Edits to an antibody Fv modelled against an ArsR-type protein

The target was an HTH arsR-type domain-containing protein from a Verrucomicrobiota bacterium.

Target sequence: MSAIDTAKEIARIASTATLGKDVIDLLEKKVTLLTEQVTTLETQNTDLKQKVANLGQQLAGVPPKGELHPDAVRLLKLLFEHDEGLTVSETARALGISKGIAQYHYDVLLDAEMVGLRLITLMGDKLTLLLKPTGRAYLVEHGHI

Starting Fv, numbered sequentially along each chain: VH: QVQLVQSGAEVKKPGSSVKVSCKASGGTSKTYFISWVRQAPGQGLEWMGWIVTSTGQTNYAQKFQGRVIITADESSNTAYMELNSLKSEDTAVYYCAKMRLRYDSPDSDHVTVTLDIWGQGTMVTVSS VL: DIVLTQTPLSLPVSLGDQASISCRSSQSLLDSNGNNKLHWYLQKPGQSPKLLIYKASNRESGVPDRFSGSGSGTDFTLKISRVEAEDLGVYFCSQFDSYGRFTFGAGTKLELK

Computed backbone of the complex, before any changes:
Amino acid sequence: MSAIDTAKEIARIASTATLGKDVIDLLEKKVTLLTEQVTTLETQNTDLKQKVANLGQQLAGVPPKGELHPDAVRLLKLLFEHDEGLTVSETARALGISKGIAQYHYDVLLDAEMVGLRLITLMGDKLTLLLKPTGRAYLVEHGHI
Amino acid sequence: QVQLVQSGAEVKKPGSSVKVSCKASGGTSKTYFISWVRQAPGQGLEWMGWIVTSTGQTNYAQKFQGRVIITADESSNTAYMELNSLKSEDTAVYYCAKMRLRYDSPDSDHVTVTLDIWGQGTMVTVSS
Amino acid sequence: DIVLTQTPLSLPVSLGDQASISCRSSQSLLDSNGNNKLHWYLQKPGQSPKLLIYKASNRESGVPDRFSGSGSGTDFTLKISRVEAEDLGVYFCSQFDSYGRFTFGAGTKLELK
């Protein structure tokens, strides 16, 4: 039973009880607000799931088997030049792509063990990525550096 | 769902070393931030250090600098804490805990760090 | 290092009471973006600690709404509106500083009278 179905049942039960109009009006208002919140959250969840699926399809359909997406290669090359590591926002800005798309490529590179995570704590707690030996080897082997 | 499973209890003599393991299982992540926290009997929580399993980055509490070595085996998702030159005061339950890093907002690179999943604990007893 | 001072150290209650636990930090935990980086953990008897509240007032998933956190800067409070038996144990406040170090308060033991 959905949260909306449950809210409708509560409102129906309240209507059959001997309650004052003000109490019924308050309950209906709260049910409406909760219904709107649930609907908004469900819409946001569906949109995010669709965005993740679309990004996954874009990447799955482009590079040959065993090769990285061109933007993932650009990320590796950028990290090669930055031993200190870079944040997702810094790489997104440098490559002219959204932070969400940059994060997707980082997740792929993390899963491939080509990049690693570092926590920078001296200027606030920031999560950065840096190149691992496997990522450097990929760049060399495929002639990108 | 990620779970942290620690190695079994140990009884040690003063001056020896102990190495406690912490294996992360049940998740899909290739990297973890793992903290070590100990609790002496009837006492509070004392942070010892943490490691990032993908890069080997560590940070140690000043009290334990030079006595504790935290390592990780990325291929097995296992972190280790080695405490050297054991004293009776080191008798405690030793926990590993997964650090959770939440971006402070969708457009921020800054994170909030908490300990969201804890291992079951490993009792280390140091006695003559 | 940042020192967290909890009061009281022991809090005897009856089931159904409201409980209030204080944590005071030696330095402000309010960052430049308005986030209060103070967290609360519960360690039930015989169990590992569990995260309850992060960033002063945000409940971790699955934590009942009878738990609420408040405060800013150096003074923080955890409240339990109606104590249940499963709430008994030791409560710790904690922080993670800009040098990557965790510290904990000494703990507050919530126990039956």
């Amino acid at each position: 039973m959905s949260a909306i179905d449950t809210a409708k049942e509560i409102a129906r039960i309240a209507s059959t009880a001997t309650l004052g109009k003000d109490v019924i009006d308050l309950l209906e208002k709260k049910v409406t607000l909760l219904t709107e919140q649930v609907t908004t959250l469900e819409t946001q969840n569906t949109d995010l799931k669709q965005k993740v699926a679309n990004l996954g399809q874009q990447l799955a359909g482009v590079p040959p088997k065993g090769e990285l997406h061109p933007d993932a290669v650009r990320l590796l090359k950028l990290l090669f030049e930055h031993d200190e590591g870079l944040t997702v926002s810094e790489t997104a800005r440098a490559l002219g792509i959204s932070k969400g798309i940059a994060q997707y490529h980082y997740d792929v590179l993390l899963d491939a063990e080509m990049v690693g995570l570092r926590l920078i704590t001296l200027m606030g707690d920031k999560l950065t990525l840096l190149l691992k030996p496997t990522g450097r080897a990929y760049l060399v082997e495929h002639g990108h550096i | 769902q990620v779970q942290l499973v620690q190695s079994g209890a140990e009884v040690k003599k003063p001056g020896s070393s102990v190495k406690v393991s912490c294996k992360a299982s049940g998740g899909t992540s290739k990297t973890y931030f793992i903290s070590w926290v100990r609790q002496a009997p009837g006492q509070g929580l004392e942070w010892m250090g943490w490691i990032v399993t993908s890069t080997g980055q560590t940070n140690y509490a000043q009290k334990f600098q030079g006595r504790v070595i935290i390592t990780a085996d990325e291929s097995s998702n296992t972190a280790y804490m080695e405490l050297n030159s054991l004293k009776s005061e080191d008798t405690a339950v030793y926990y590993c805990a997964k650090m959770r890093l939440r971006y402070d907002s969708p457009d921020s690179d800054h994170v909030t760090v908490t300990l969201d999943i804890w291992g079951q604990g490993t009792m280390v007893t140091v006695s003559s | 290092d940042i020192v967290l001072t909890q009061t009281p150290l022991s809090l005897p209650v009856s089931l159904g009471d409201q409980a209030s636990i204080s944590c005071r930090s030696s330095q402000s935990l309010l960052d430049s973006n308005g986030n209060n980086k103070l967290h609360w953990y519960l360690q039930k008897p015989g169990q590992s600690p569990k995260l309850l509240i992060y960033k002063a007032s945000n409940r971790e998933s699955g934590v009942p709404d009878r738990f609420s956190g408040s405060g800013s800067g150096t003074d923080f409070t955890l409240k339990i509106s109606r104590v249940e038996a499963e709430d008994l144990g030791v409560y710790f406040c904690s922080q993670f500083d800009s040098y990557g170090r965790f510290t904990f308060g000494a703990g507050t033991k919530l126990e039956l009278k």

However plausible, the structures and binding effects described here were predicted, not measured.

The starting Fv served as the current lead for the first variant, light-chain R101→Q, which replaced a CDR-L3 arginine that had no lasting contact with the target. Predicted affinity was essentially unchanged. Glutamine also stayed off the target, so the charge probably mattered little here.

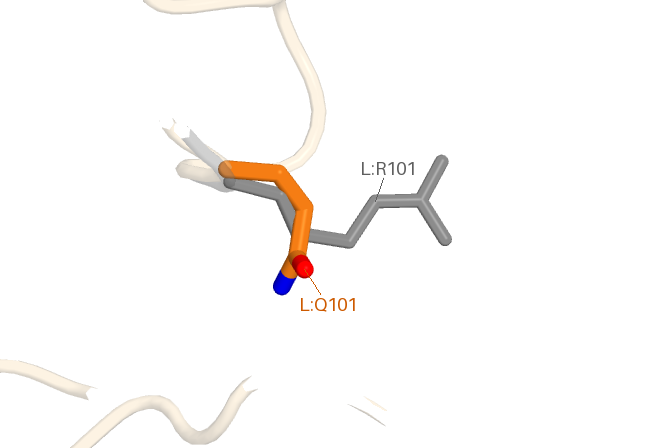
Light-chain R101→Q, with the old side chain gray and the new one orange; target residues, blue in close-ups, are too distant to appear. The close-ups each come from a single predicted structure, whose polar contacts are dashed; a bond that most other predictions lack is treated as absent in the text.

Light-chain S98→N altered a CDR-L3 serine that grazed target T121, L122 and D125. The variant matched the current lead in silico and was not kept. Asparagine brushed the same residues and target G124, apparently too lightly to matter.

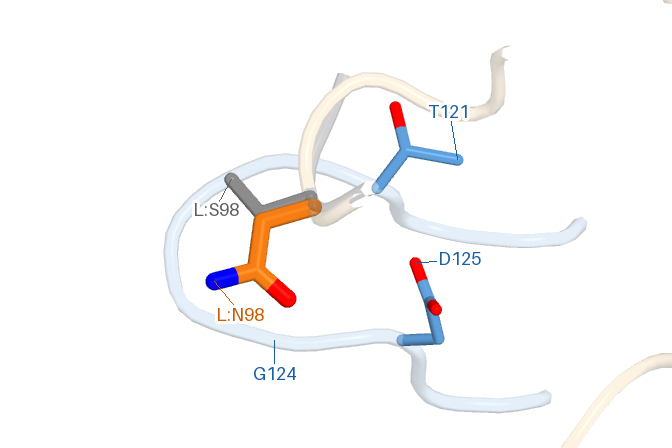
Light-chain S98→N beside target T121, G124 and D125.

Heavy-chain F33→Y added a hydroxyl to a CDR-H1 ring nestled against target L117, L119 and L127. This variant was predicted to bind far more weakly and was discarded. It could not be placed reliably on the target, so its contacts were unknown. A plausible explanation was that the leucine patch offered the hydroxyl neither room nor a hydrogen-bond partner.

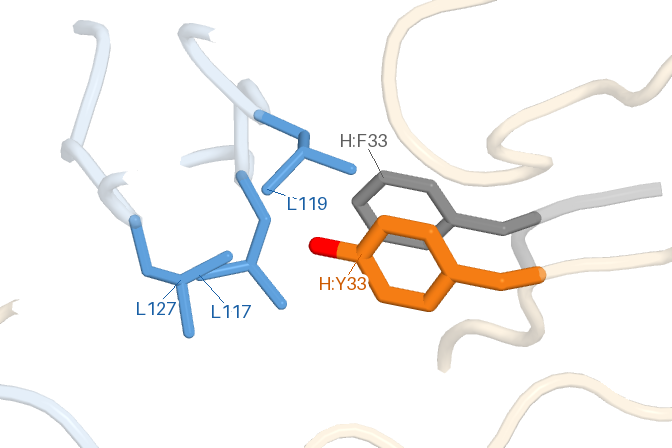
Heavy-chain F33→Y with target L117, L119 and L127.

Light-chain Y99→W enlarged a CDR-L3 aromatic residue that rested against target L122. Predicted affinity stayed level, and tyrosine was retained. Tryptophan met the same leucine and found no further partner for its larger ring.

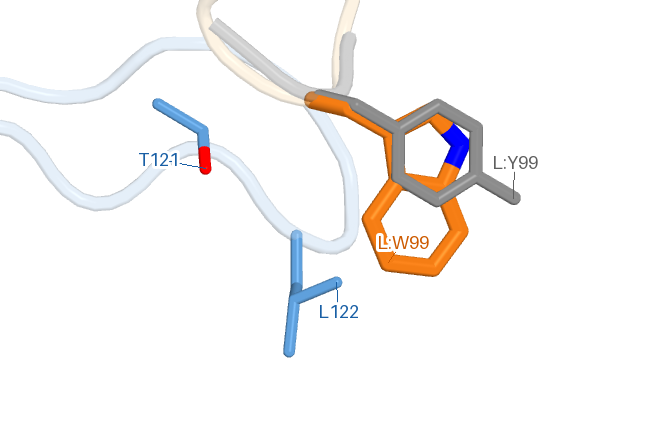
Light-chain Y99→W near target T121 and L122.

Heavy-chain V52→A shortened a CDR-H2 side chain that lay against target L117. The variant was predicted to bind more tightly and became the current lead. Alanine only skimmed L117, while heavy-chain L101 gained contact with target L127 and heavy-chain K30 lost its packing against target D111. The smaller residue may have let the Fv settle differently over the leucine patch.

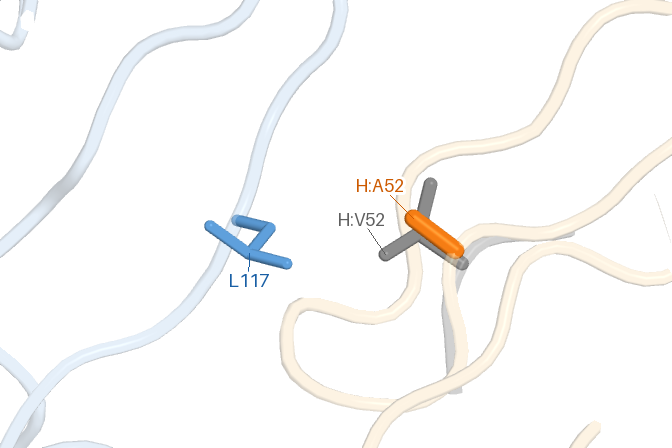
Heavy-chain V52→A next to target L117.

Heavy-chain S54→D + light-chain S98→D replaced two serines. The first, in CDR-H2, lay against target G116, hydrogen-bonded to the backbone of target L117 and used its own backbone to bond to target K132. The second grazed target T121, L122, G124 and D125. The pair underperformed in silico and was dropped. Heavy-chain D54 kept only the L117 bond, and light-chain D98 sat near the similarly charged target D125. At target L127, heavy-chain Y103 gained packing and heavy-chain D109 a backbone hydrogen bond, but heavy-chain F33 lost its contact. Either repulsion or the lost contacts could have been responsible.

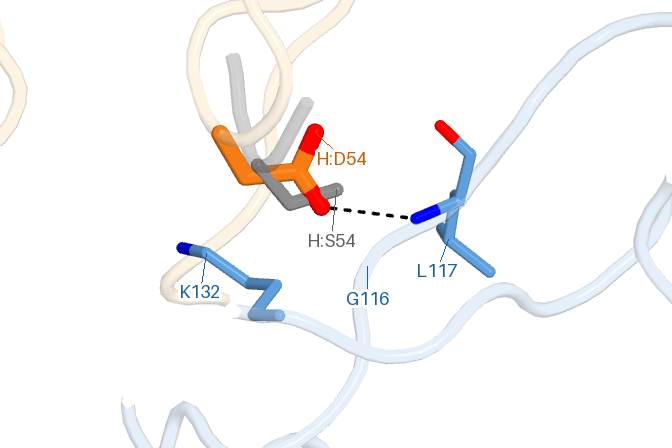
Heavy-chain S54→D with target G116, L117 and K132.

Light-chain S98→N was tried again, now with the serine lightly touching target T121, L122, G124 and D125. The variant was expected to bind about as well as the current lead, which stayed in place. Asparagine brushed the first three residues and again formed nothing substantial.

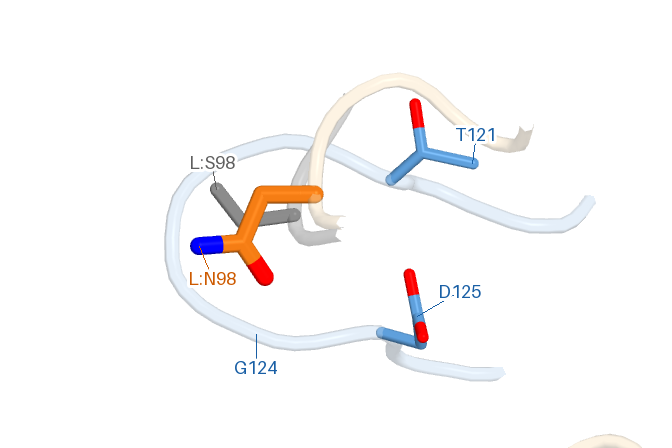
Light-chain S98→N alongside target T121, G124 and D125.

Heavy-chain S54→P removed the serine that engaged target G116, L117 and K132. Predicted affinity was lower, so serine remained. Proline preserved the G116 and K132 contacts but, lacking a hydroxyl, lost the hydrogen bond to the L117 backbone. That loss, perhaps with added loop strain, seemed to outweigh new contacts from heavy-chain Y32 to target L110, D111 and L117.

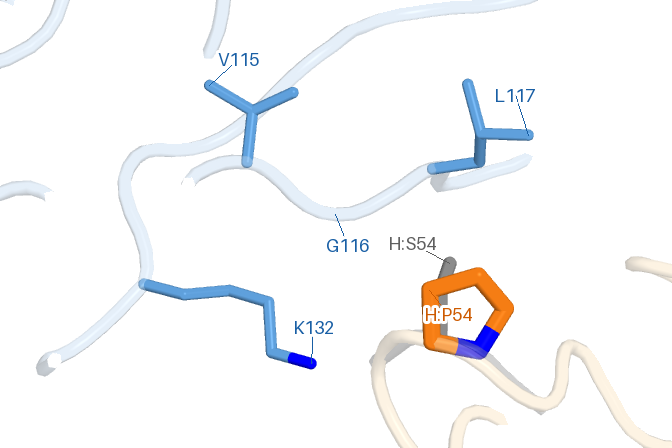
Heavy-chain S54→P amid target V115, G116, L117 and K132.

Heavy-chain T28→K changed a CDR-H1 residue in marginal contact with target D111. The edit made no appreciable difference in silico and was not adopted. Despite its complementary charge, lysine formed no persistent contact with D111 or any other target residue.

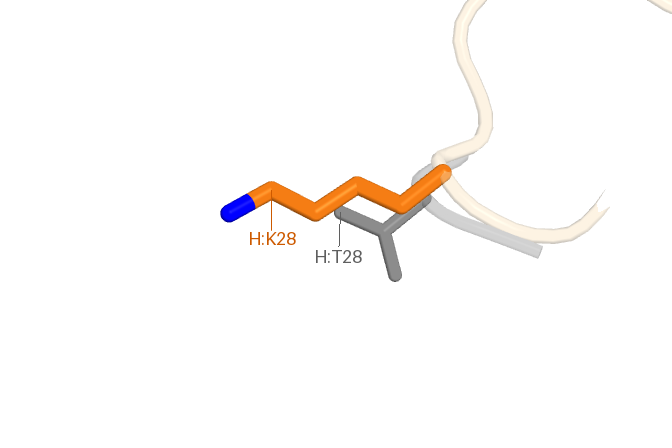
Heavy-chain T28→K, with no target residue near enough to draw.

Light-chain S98→G + Y99→G removed two adjacent side chains, the serine skimming target T121, L122, G124 and D125 and the tyrosine resting on L122. Expected to be a stronger binder, this variant became the current lead. Light-chain G98 had no stable partner, G99 just reached target T121, and light-chain D97 now lay near the like charge of target D125. These contacts did not explain the gain. Glycine may have relaxed the loop, but neither edit could be credited alone.

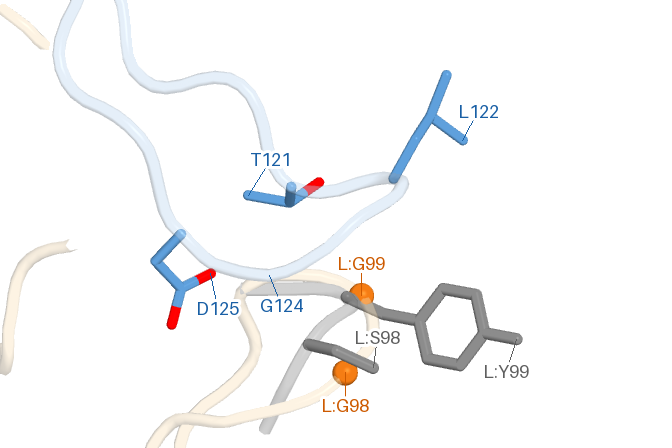
Light-chain S98→G + Y99→G with target T121, L122, G124 and D125.

Heavy-chain L101→I reshaped a CDR-H3 side chain in contact with target L127. Predicted affinity hardly moved, and leucine was kept. Isoleucine reached target L119 as well as L127, and heavy-chain D109 gained packing against target K126. Either hydrophobic isomer appeared to suit the patch.

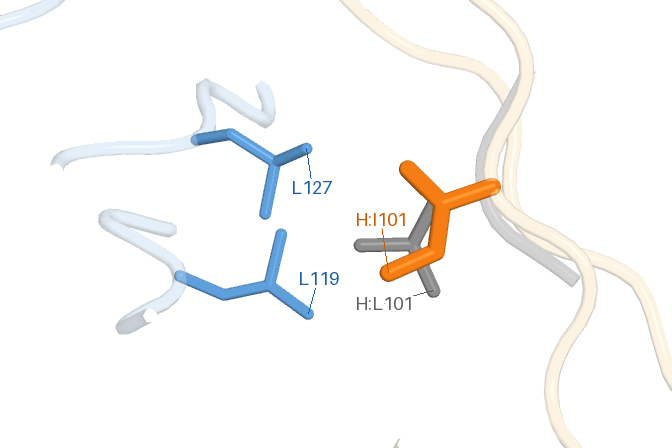
Heavy-chain L101→I beside target L119 and L127.

Heavy-chain P106→V + S108→P changed two CDR-H3 residues whose backbones each hydrogen-bonded to target K99. The variant was expected to be a weaker binder and was set aside. Valine had no consistent contact, the new proline merely leaned on K99, and heavy-chain D109 lost its salt bridge to that lysine. Heavy-chain Y103 gained a hydrogen bond to target Y106 and contact with target L127. Together, the edits probably bent the loop out of the shape that held K99.

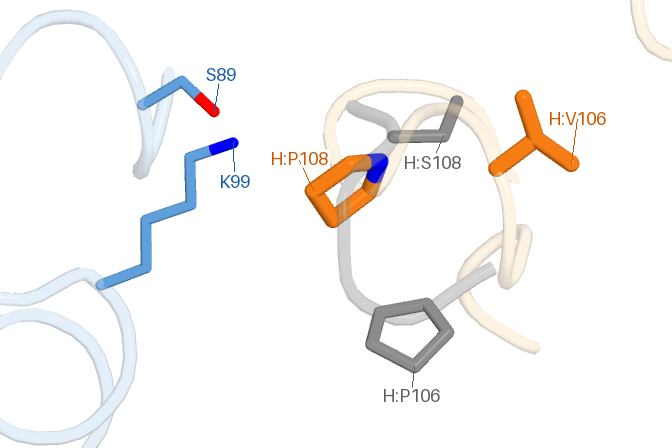
Heavy-chain P106→V + S108→P near target S89 and K99.

Heavy-chain S54→D + light-chain G100→D replaced the serine contacting target G116, L117 and K132, along with a CDR-L3 glycine that grazed target T121 and D125. The pair was predicted to bind more weakly and was not carried forward. Heavy-chain D54 kept both hydrogen bonds but no longer lay against G116, while light-chain D100 pressed against and hydrogen-bonded to T121. Both variants carrying heavy-chain D54 had thus lost the G116 contact, suggesting a poorer fit, although that edit was never tested alone.

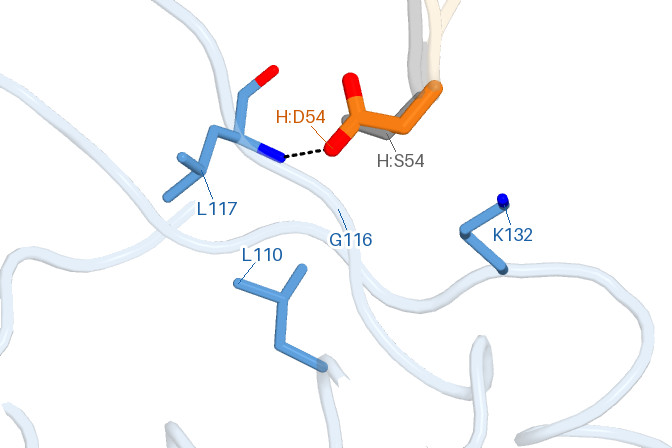
Heavy-chain S54→D with target L110, G116, L117 and K132.

Heavy-chain T31→V exchanged a hydroxyl for a methyl group in a CDR-H1 residue that lightly touched target L110 and L117. The variant outperformed the current lead in silico and replaced it. Valine itself made no lasting contact, but neighbouring heavy-chain Y32 settled against both leucines, and heavy-chain D109 against target K126. The benefit was probably indirect, perhaps through repositioning of the tyrosine.

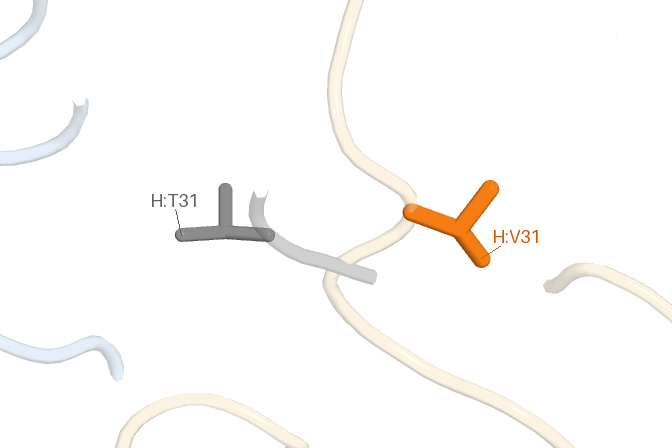
Heavy-chain T31→V, with the earlier binder superposed on the new pose and no target residue in range.

Light-chain D97→S removed a CDR-L3 carboxylate close to that of target D125. Predicted affinity was about the same, and the edit was not retained. Serine only brushed D125, suggesting that the repulsion it relieved had been mild.

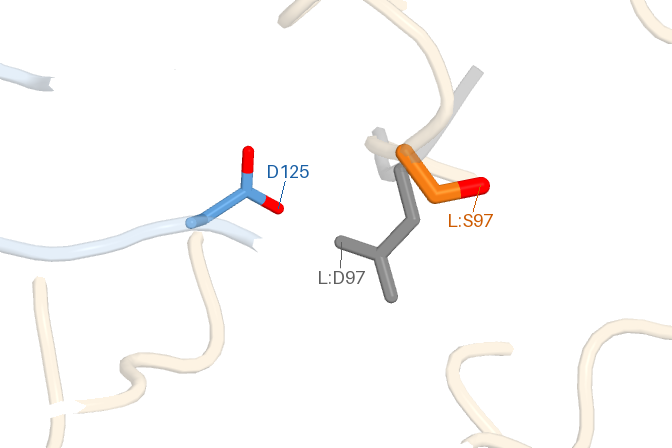
Light-chain D97→S near target D125, with the earlier binder superposed on the new pose.

Heavy-chain S108→R lengthened a residue whose backbone hydrogen-bonded to target K99. The variant performed on a par with the current lead in silico and did not displace it. Arginine preserved the bond, consistent with the backbone mattering more than the side chain here.

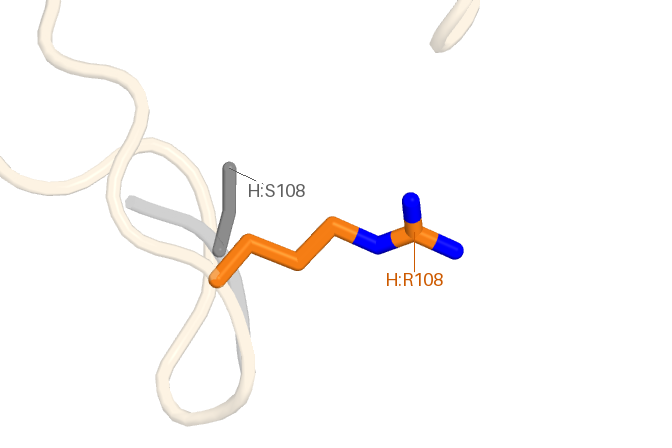
Heavy-chain S108→R, with the earlier binder superposed on the new pose and no target residue close enough to show.

The best design overall carried heavy-chain T31→V + V52→A and light-chain S98→G + Y99→G. It was predicted to bind far more tightly than the starting Fv, with a confidently modelled interface.

Its sequence was: VH: QVQLVQSGAEVKKPGSSVKVSCKASGGTSKVYFISWVRQAPGQGLEWMGWIATSTGQTNYAQKFQGRVIITADESSNTAYMELNSLKSEDTAVYYCAKMRLRYDSPDSDHVTVTLDIWGQGTMVTVSS VL: DIVLTQTPLSLPVSLGDQASISCRSSQSLLDSNGNNKLHWYLQKPGQSPKLLIYKASNRESGVPDRFSGSGSGTDFTLKISRVEAEDLGVYFCSQFDGGGRFTFGAGTKLELK

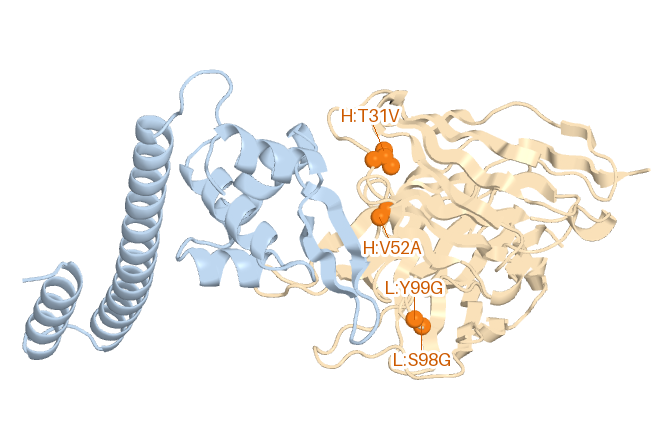
The final complex, with the target pale blue, the binder pale orange and side chains that differ from the start as orange spheres.

Overall, the predictions favored covering target L110, L117, L119 and L127 with aromatic and aliphatic side chains, supplied by heavy-chain Y32, F33, W50 and L101 and light-chain F96. Beside these, the neutral polar heavy-chain S54, T55 and Q57 bonded to the target backbone at L117 and L119. Target K99 was held by the backbones of heavy-chain P106 and S108 and the carboxylate of heavy-chain D109, which also bonded to target T87 and S89. Heavy-chain H110 and V111 lay along target G124 to K126, and heavy-chain K30 and E74 formed salt bridges with target E113 and K132, respectively.

Around this core, the predictions favored residues that made little direct contact: alanine at heavy-chain 52, valine at heavy-chain 31 and paired glycines at light-chain 98 and 99. They disfavored a hydroxyl on heavy-chain F33 most strongly, and also variants that replaced heavy-chain S54 with proline or aspartate or moved the proline in the loop holding target K99.